# Substitutions in a minibinder against an Actinomycetes solute-binding protein

The target was a solute-binding protein family 3/N-terminal domain-containing protein from Actinomycetes.

Target sequence: MSGVPRRWVAGLLGAMSLVLGGCGTFPADPDGTLDRVQGGVLRVGVSPSPPWTVVGAGDPAGIEPDLVRRFADGLQAQVTWQVGGEEMLIGELEHHRLDLVVGGLTEDSPWTDKAAITKPYTEGPDPAGKPVGRVMAAPMGENAFLLRLEKFLLEEASR

Starting minibinder sequence: GLEEFLKKLKEKLKKMLSEEEVEEVLEAVRKAVEKGVSKEELAYIAYVAAMNQRLEAGKQLGWKERDKIGEEVKEAYEEYLRER

Computed backbone of the complex, before any changes:
Amino acid sequence: MSGVPRRWVAGLLGAMSLVLGGCGTFPADPDGTLDRVQGGVLRVGVSPSPPWTVVGAGDPAGIEPDLVRRFADGLQAQVTWQVGGEEMLIGELEHHRLDLVVGGLTEDSPWTDKAAITKPYTEGPDPAGKPVGRVMAAPMGENAFLLRLEKFLLEEASR
Amino acid sequence: GLEEFLKKLKEKLKKMLSEEEVEEVLEAVRKAVEKGVSKEELAYIAYVAAMNQRLEAGKQLGWKERDKIGEEVKEAYEEYLRER
Repeated sequence: MSGVPRRWVAGLLGAMSLVLGGCGTFPADPDGTLDRVQGGVLRVGVSPSPPWTVVGAGDPAGIEPDLVRRFADGLQAQVTWQVGGEEMLIGELEHHRLDLVVGGLTEDSPWTDKAAITKPYTEGPDPAGKPVGRVMAAPMGENAFLLRLEKFLLEEASR
Repeated sequence: GLEEFLKKLKEKLKKMLSEEEVEEVLEAVRKAVEKGVSKEELAYIAYVAAMNQRLEAGKQLGWKERDKIGEEVKEAYEEYLRER
């Protein structure tokens, strides 16, 4: 074993990947979302939907912003928040200006032609009291990012 | 080793993917090994590659279809580990 600190060794391995022409995750996503977010910024759209998402004077709060912050921590990423209506945020996601949209979205959301919808990570009642699966929206075709997110959400739900 | 995993993977995935799609998945796994990807990530690589083959232009597979693919890849990997 080398006497070099593990933090320094990890940095060298990252630099070697860049030198070898590798682009982070393998197979690579078309827009490289996971690679860009790791160690960078996760851009998150939030539509209000208590108790899933709660917006006010400060940063978004609630079940889903808490999950998002933990997900981003695992990627060593900072989070930026954009609050808005669901349709507008999905549009921003579709045009690559956001990486993730949350807002108490359900498994029957109408956005499957514009976004990658996660596997339901939990269930909760809709306004009529009917249990529905809750999901998040990620960029279409970014399968490495999507799977990293889904793995995290399912692991958290089993806690 | 690797060829045994690829053989099991091919066997599981041909039920759901075309031969051409399966060969692309196998090639992605081979490339990952050449790049030094750890054994623990081979199933993940195969799964992402399979999802990419089923992606239609601009459309995403639904999560139920993703689960079916994931189960077959996971089973192939677990069988491979047991037989080593």

All structures and effects were computed rather than measured, with each effect obtained by comparing predicted interfaces.

## Round 1: I45L and R66E

The substitutions I45L and R66E together gave a poorer predicted binder. In the parent sequence, binder Ile45 in helix 3 lay against target Phe26 and Pro27. Binder Arg66 in helix 4 met the target through a salt bridge with Glu150, a hydrogen bond to the Ile117 backbone and packing against Leu146. The variant could not be placed reliably on the target. Repulsion from Glu150 was a plausible cause, but this round did not separate the two substitutions.

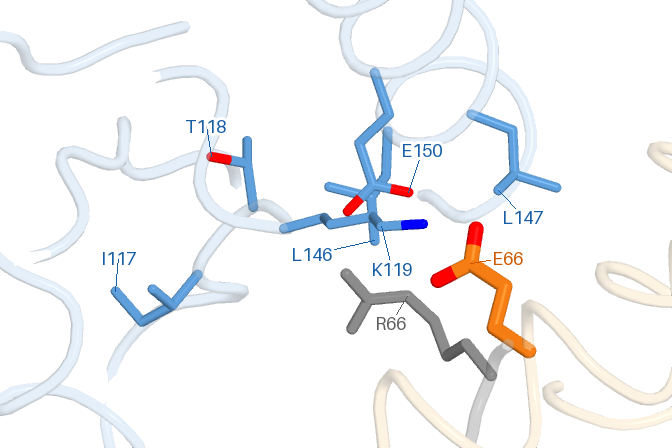
R66E on the parent's pose, with the old side chain in gray, the new one in orange and target residues, including Ile117, Leu146 and Glu150, in blue. These views use one predicted model apiece and draw its polar contacts as dashes; the text follows the consensus of the predictions, so the two can differ.

## Round 2: K35S

With K35S, predicted binding was essentially unchanged. Binder Lys35 in helix 2 had no consistent partner, and serine only grazed target Thr25. Elsewhere, binder Tyr44 gained packing against target Ala15 and Val19, while binder Ile45 and Val48 lost contact with target Pro27. These changes may have offset each other, and the substitution was not kept.

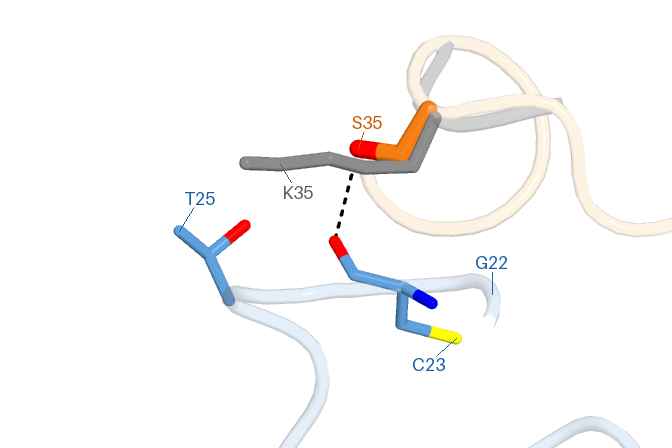
K35S near target Gly22, Cys23 and Thr25, with the parent laid onto the variant's pose.

## Round 3: K31R and R66E

Combining K31R with R66E was expected to reduce affinity. Binder Lys31 in helix 2 had made only marginal contact with target Phe26, whereas binder Arg66 had paired with target Glu150. The variant had no dependable binding geometry. Suspicion fell on the charge reversal shared with round 1, although it had again come with a second change.

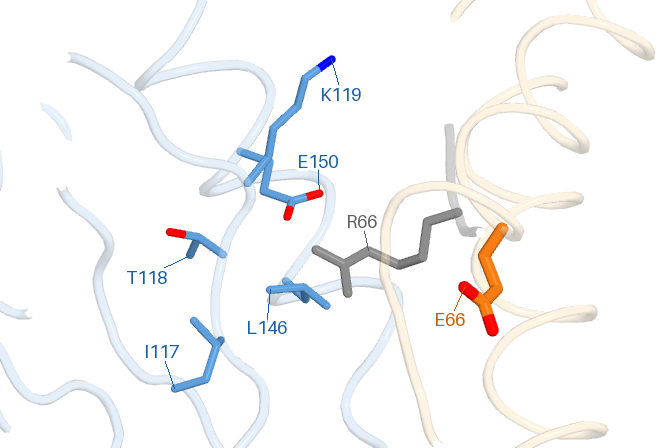
R66E on the parent's pose, beside target Ile117, Lys119, Leu146 and Glu150.

## Round 4: W63E

W63E reduced predicted binding. Binder Trp63 in helix 4 had rested on target Lys119 and Pro120, and with glutamate the placement of the binder became uncertain. An indole offers a broad face to a proline ring and the aliphatic stem of a lysine. A possible charge pair with Lys119 apparently could not replace that surface.

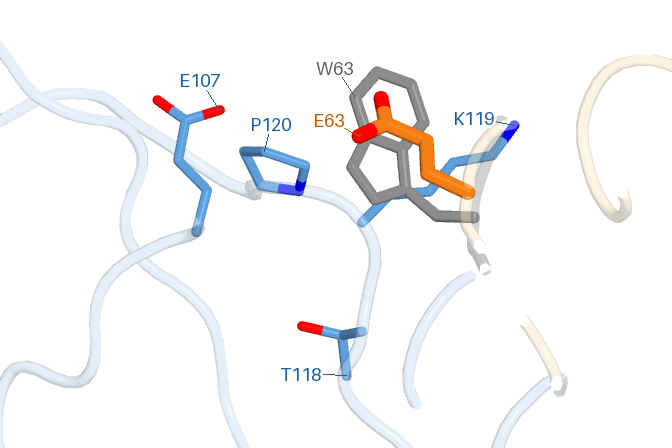
W63E with target Glu107, Thr118, Lys119 and Pro120.

## Round 5: R66V

The R66V variant was a poorer predicted binder, and no reliable complex emerged. Valine is short and nonpolar, so its side chain could supply neither the salt bridge to target Glu150 nor the hydrogen bond to target Ile117. This single substitution suggested that losing the arginine was costly even without introducing a negative charge.

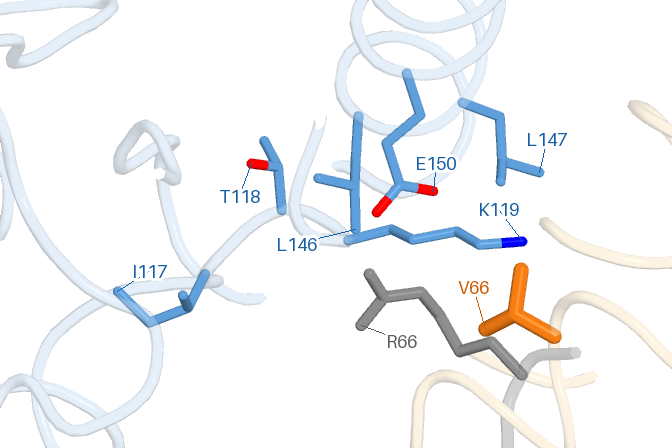
R66V on the parent's pose, with target Ile117, Leu146, Leu147 and Glu150.

## Round 6: I45A and A57E

Predicted binding improved with I45A and A57E, and this variant became the parent sequence. Where binder Ile45 had packed against target Phe26 and Pro27, alanine only brushed them. Binder position 57, also in helix 3, had no persistent target contact as either alanine or glutamate. Alanine favors a helix more than isoleucine does, which may have helped, but the contacts did not explain the gain and neither substitution could be credited alone.

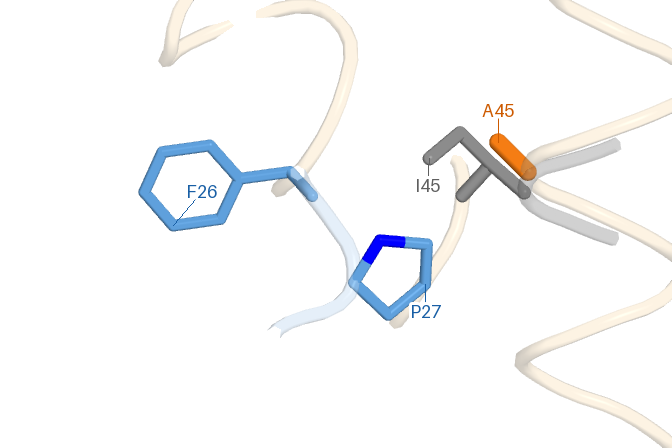
I45A beside target Phe26 and Pro27, with the earlier binder laid onto the variant's pose.

## Round 7: L55I

L55I left predicted binding about the same and was not retained. Both isomers at this helix 3 position lay against target Gly141, although the binder shifted on the target. The site appeared indifferent to branching in a side chain of this size.

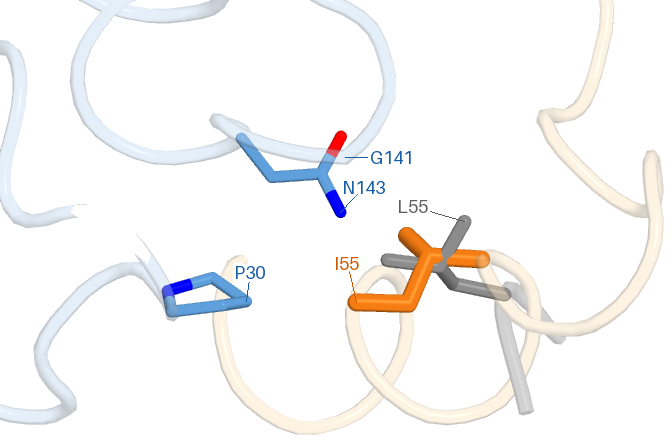
L55I with target Pro30, Gly141 and Asn143.

## Round 8: K35R

K35R was expected to have little effect on affinity. In the current parent sequence, binder Lys35 lay against target Phe26, and arginine, similarly long and cationic, did the same. An added contact between binder Trp63 and target Thr118 brought no evident benefit, and lysine was kept.

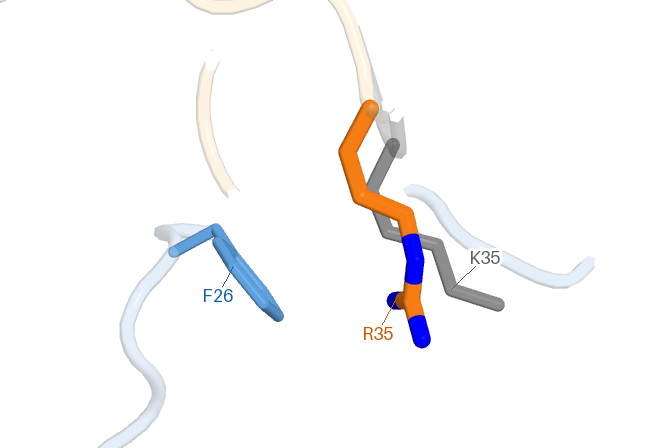
K35R beside target Phe26.

## Round 9: R66I

R66I gave a much poorer predicted binder, with no well-defined position on the target. Isoleucine might in principle have packed against target Leu146, as arginine had, but its side chain could make no polar contact with target Glu150 or Ile117. As with valine, hydrophobicity alone seemed insufficient.

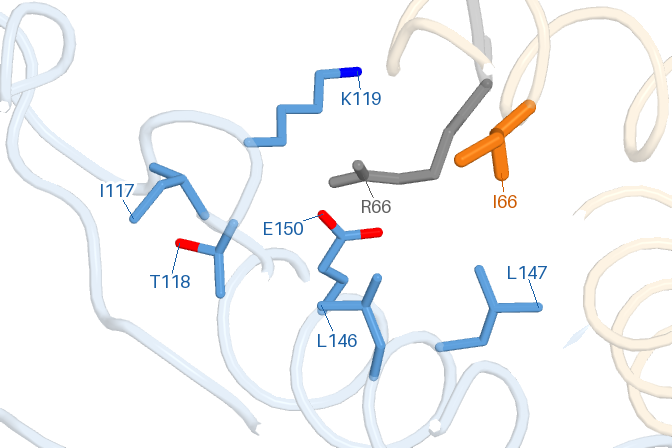
R66I on the parent's pose, near target Ile117, Leu146, Leu147 and Glu150.

## Round 10: R66E

On its own, R66E sharply reduced predicted binding. The complex could not be modelled with confidence, consistent with replacing the salt bridge to target Glu150 by two facing carboxylates. This round isolated the substitution shared by rounds 1 and 3, though in a newer parent sequence.

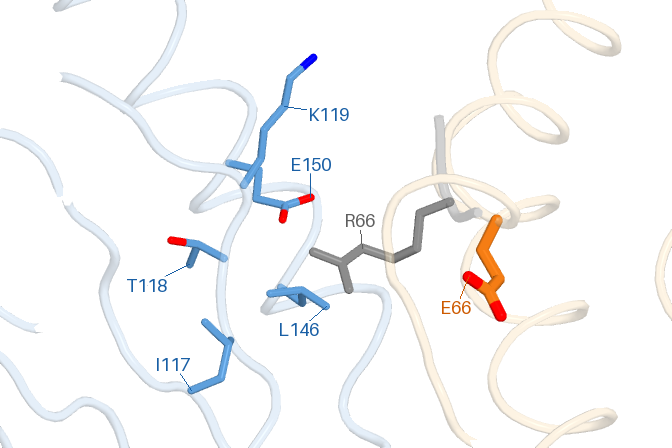
R66E on the parent's pose, with target Ile117, Lys119, Leu146 and Glu150.

## Round 11: W63D

W63D was expected to reduce affinity greatly. Binder Trp63 had covered target Lys119 and Pro120, whereas the aspartate variant found no convincing placement. Both acidic replacements at this position removed a large aromatic surface, the likeliest common explanation. Repulsion from nearby target Glu107 may also have contributed.

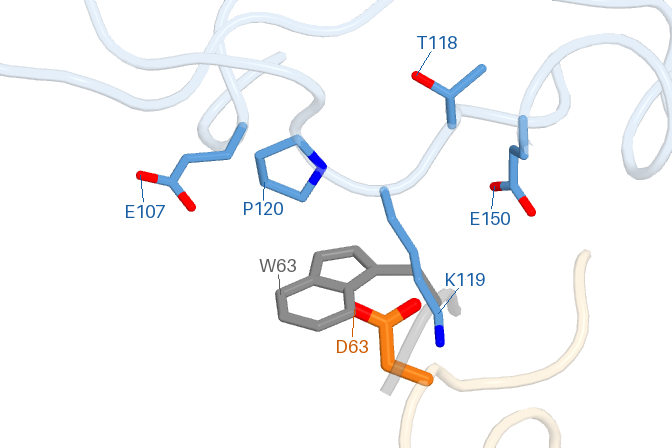
W63D with target Glu107, Lys119, Pro120 and Glu150.

## Round 12: E41Q

The E41Q variant was a poorer predicted binder. Binder Glu41 in helix 3 had formed a hydrogen bond to the backbone of target Met16, and with glutamine the binding mode was uncertain. Because the two side chains are similar in size, the difference may have reflected the carboxylate's charge or its greater strength as a hydrogen bond acceptor.

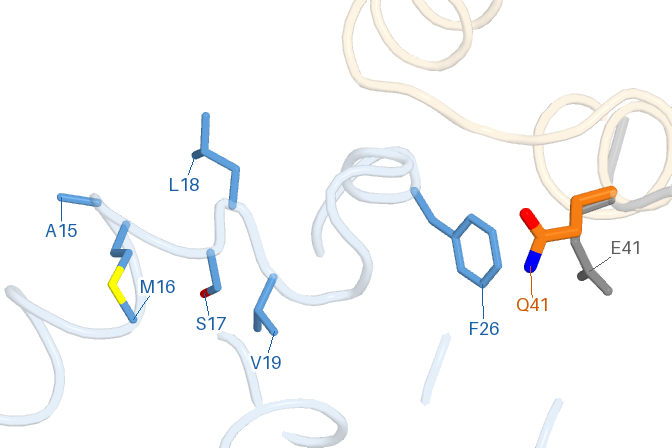
E41Q with target Ala15, Met16, Ser17 and Phe26.

## Round 13: E41M and E78Q

Together, E41M and E78Q reduced predicted binding. The binder shifted, and its hydrogen bond from Glu41 to target Met16 gave way to a glancing contact between methionine and target Ala15. Binder position 78 in helix 4 had no regular target contact before or after. Loss of the Glu41 carboxylate fitted both this round and the previous one, but a contribution from E78Q could not be excluded.

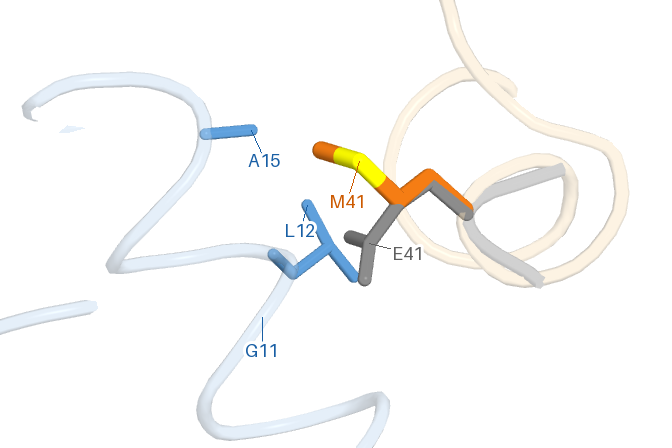
E41M near target Gly11, Leu12 and Ala15, with the parent laid onto the variant's pose.

## Round 14: L17P

With L17P, predicted binding was greatly reduced. Binder Leu17 lay in a loop without a steady target partner, yet the variant could not be positioned reliably. Interface contacts offered no explanation. Proline restricts the backbone and lacks an amide hydrogen, so it may have disturbed the binder's own fold.

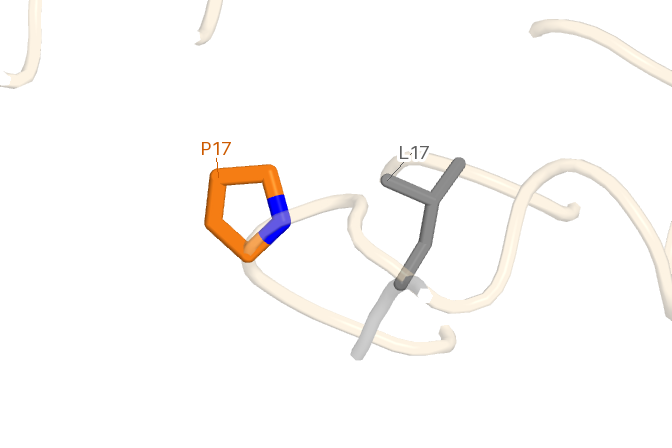
L17P on the parent's pose, with no target residue close enough to be drawn.

## Round 15: Q60F

Q60F produced a far poorer predicted binder. From a binder loop, Gln60 had nestled against target Ala116 and Met140 while hydrogen bonding to target Asn143 and the backbone of target Gly141. No trustworthy arrangement was obtained with phenylalanine. Its ring could not make those hydrogen bonds and may have been too bulky for the site.

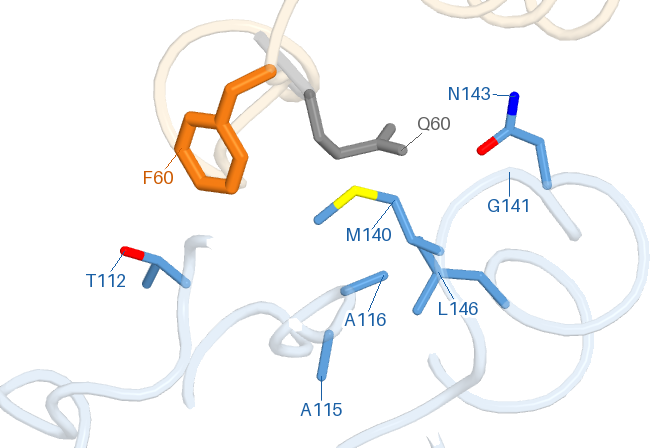
Q60F with target Ala116, Met140, Gly141 and Asn143.

## Round 16: Y77I

Y77I was expected to reduce affinity, so the parent sequence remained that of round 6. Neither residue at this helix 4 position engaged the target consistently, but the binder moved and its Lys35 lost contact with target Phe26. The effect was presumably indirect, perhaps through altered packing between the binder's helices.

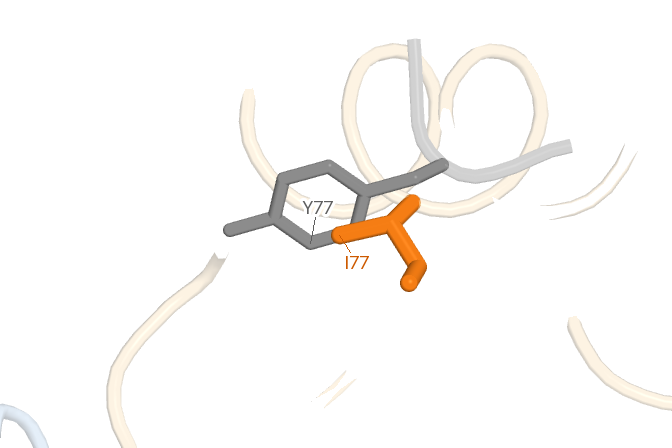
Y77I with the parent laid onto the variant's pose and no target residue close enough to be drawn.

## Round 17: V73T

V73T gave a much better predicted binder and was carried forward. Position 73 in binder helix 4 had no steady target contact with either side chain, but the binder settled differently on the target. Binder Val48 gained packing against target Thr25 and Phe26, and binder Asn52 exchanged its hydrogen bond to target Asn143 for one to the Phe26 backbone. Meanwhile, binder Lys35 lost its packing against Phe26, and binder Arg66 lost its hydrogen bond to target Ile117.

Closer engagement of helix 3 with the target loop around Phe26 may have outweighed these losses. How replacing a methyl group with a hydroxyl caused the rearrangement was not evident from the contacts.

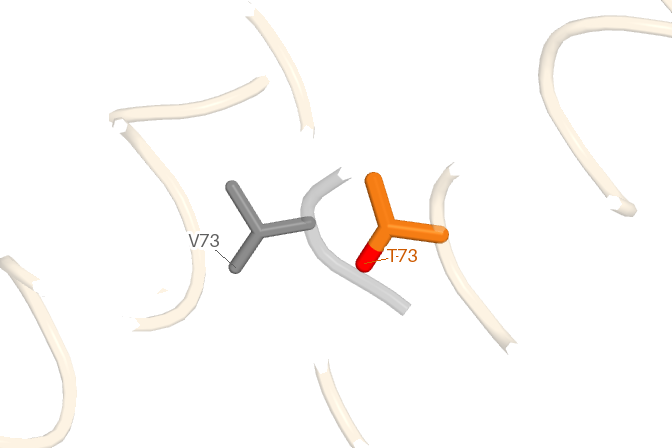
V73T, with no target residue close enough to be drawn.

## Round 18: L55A

L55A was expected to enhance affinity and was retained. In the parent sequence, binder Leu55 had contacted target Pro30 and Gly141. Alanine kept only the Gly141 contact, while the backbone of binder Met51 gained a hydrogen bond to target Asn143. The smaller side chain may have let helix 3 approach more closely. That reading fitted the neutral result for isoleucine, which preserved leucine's bulk, although it was tested in an earlier parent sequence.

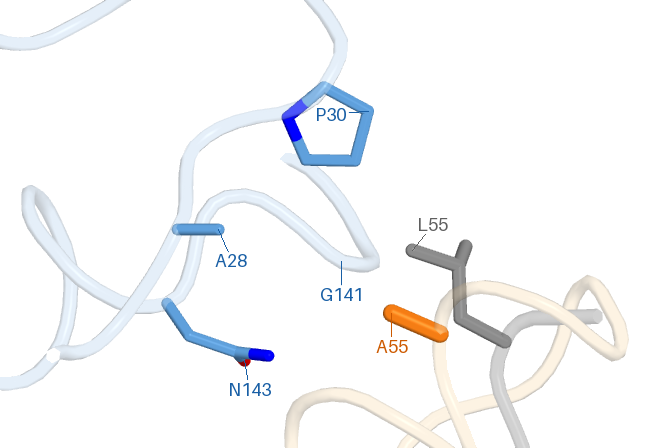
L55A with target Ala28, Pro30, Gly141 and Asn143.

## Final design and target preferences

The best design carried I45A, L55A, A57E and V73T. It was a far better predicted binder than the starting sequence, and its interface was modelled with confidence.

Final sequence: GLEEFLKKLKEKLKKMLSEEEVEEVLEAVRKAVEKGVSKEELAYAAYVAAMNQRAEEGKQLGWKERDKIGEETKEAYEEYLRER

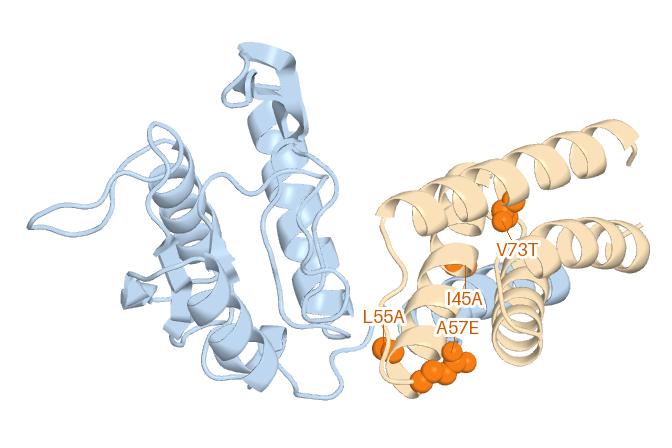
The whole final complex, with the target in pale blue, the binder in pale orange and side chains that differ from the start as orange spheres.

Binder helix 3 carried one part of the final interface. Its Val48 lay against target Thr25, Phe26 and Pro27, while its Asn52 touched Pro27 and hydrogen bonded to the backbone of target Phe26 and Ala28. Binder Met51 engaged target Asn143 and Leu147. In helix 4, binder Asp67 formed a salt bridge with target Lys119. These four positions were never varied, so the case for nonpolar side chains at 48 and 51, an amide at 52 and an acid at 67 rested on modelled contacts alone.

Among the tested binder positions, the predictions favored a hydrogen-bonding glutamine at 60 for target Gly141 and Asn143, a broad aromatic side chain at 63 over target Thr118, Lys119 and Pro120, and arginine at 66 opposite target Glu150, despite the nearby positive charge of Lys119. They also favored a small residue at 55 against target Gly141, threonine at 73 outside the contact surface, and binder Ala45 and Glu57 as a pair.

The predictions disfavored acidic residues at binder positions 63 and 66, branched nonpolar residues at 66, phenylalanine at 60 and, in the parent sequence where it was tested, loss of the carboxylate at 41. Proline at 17 and isoleucine at 77 were also unfavorable, so positions without a target contact could not be assumed free to change.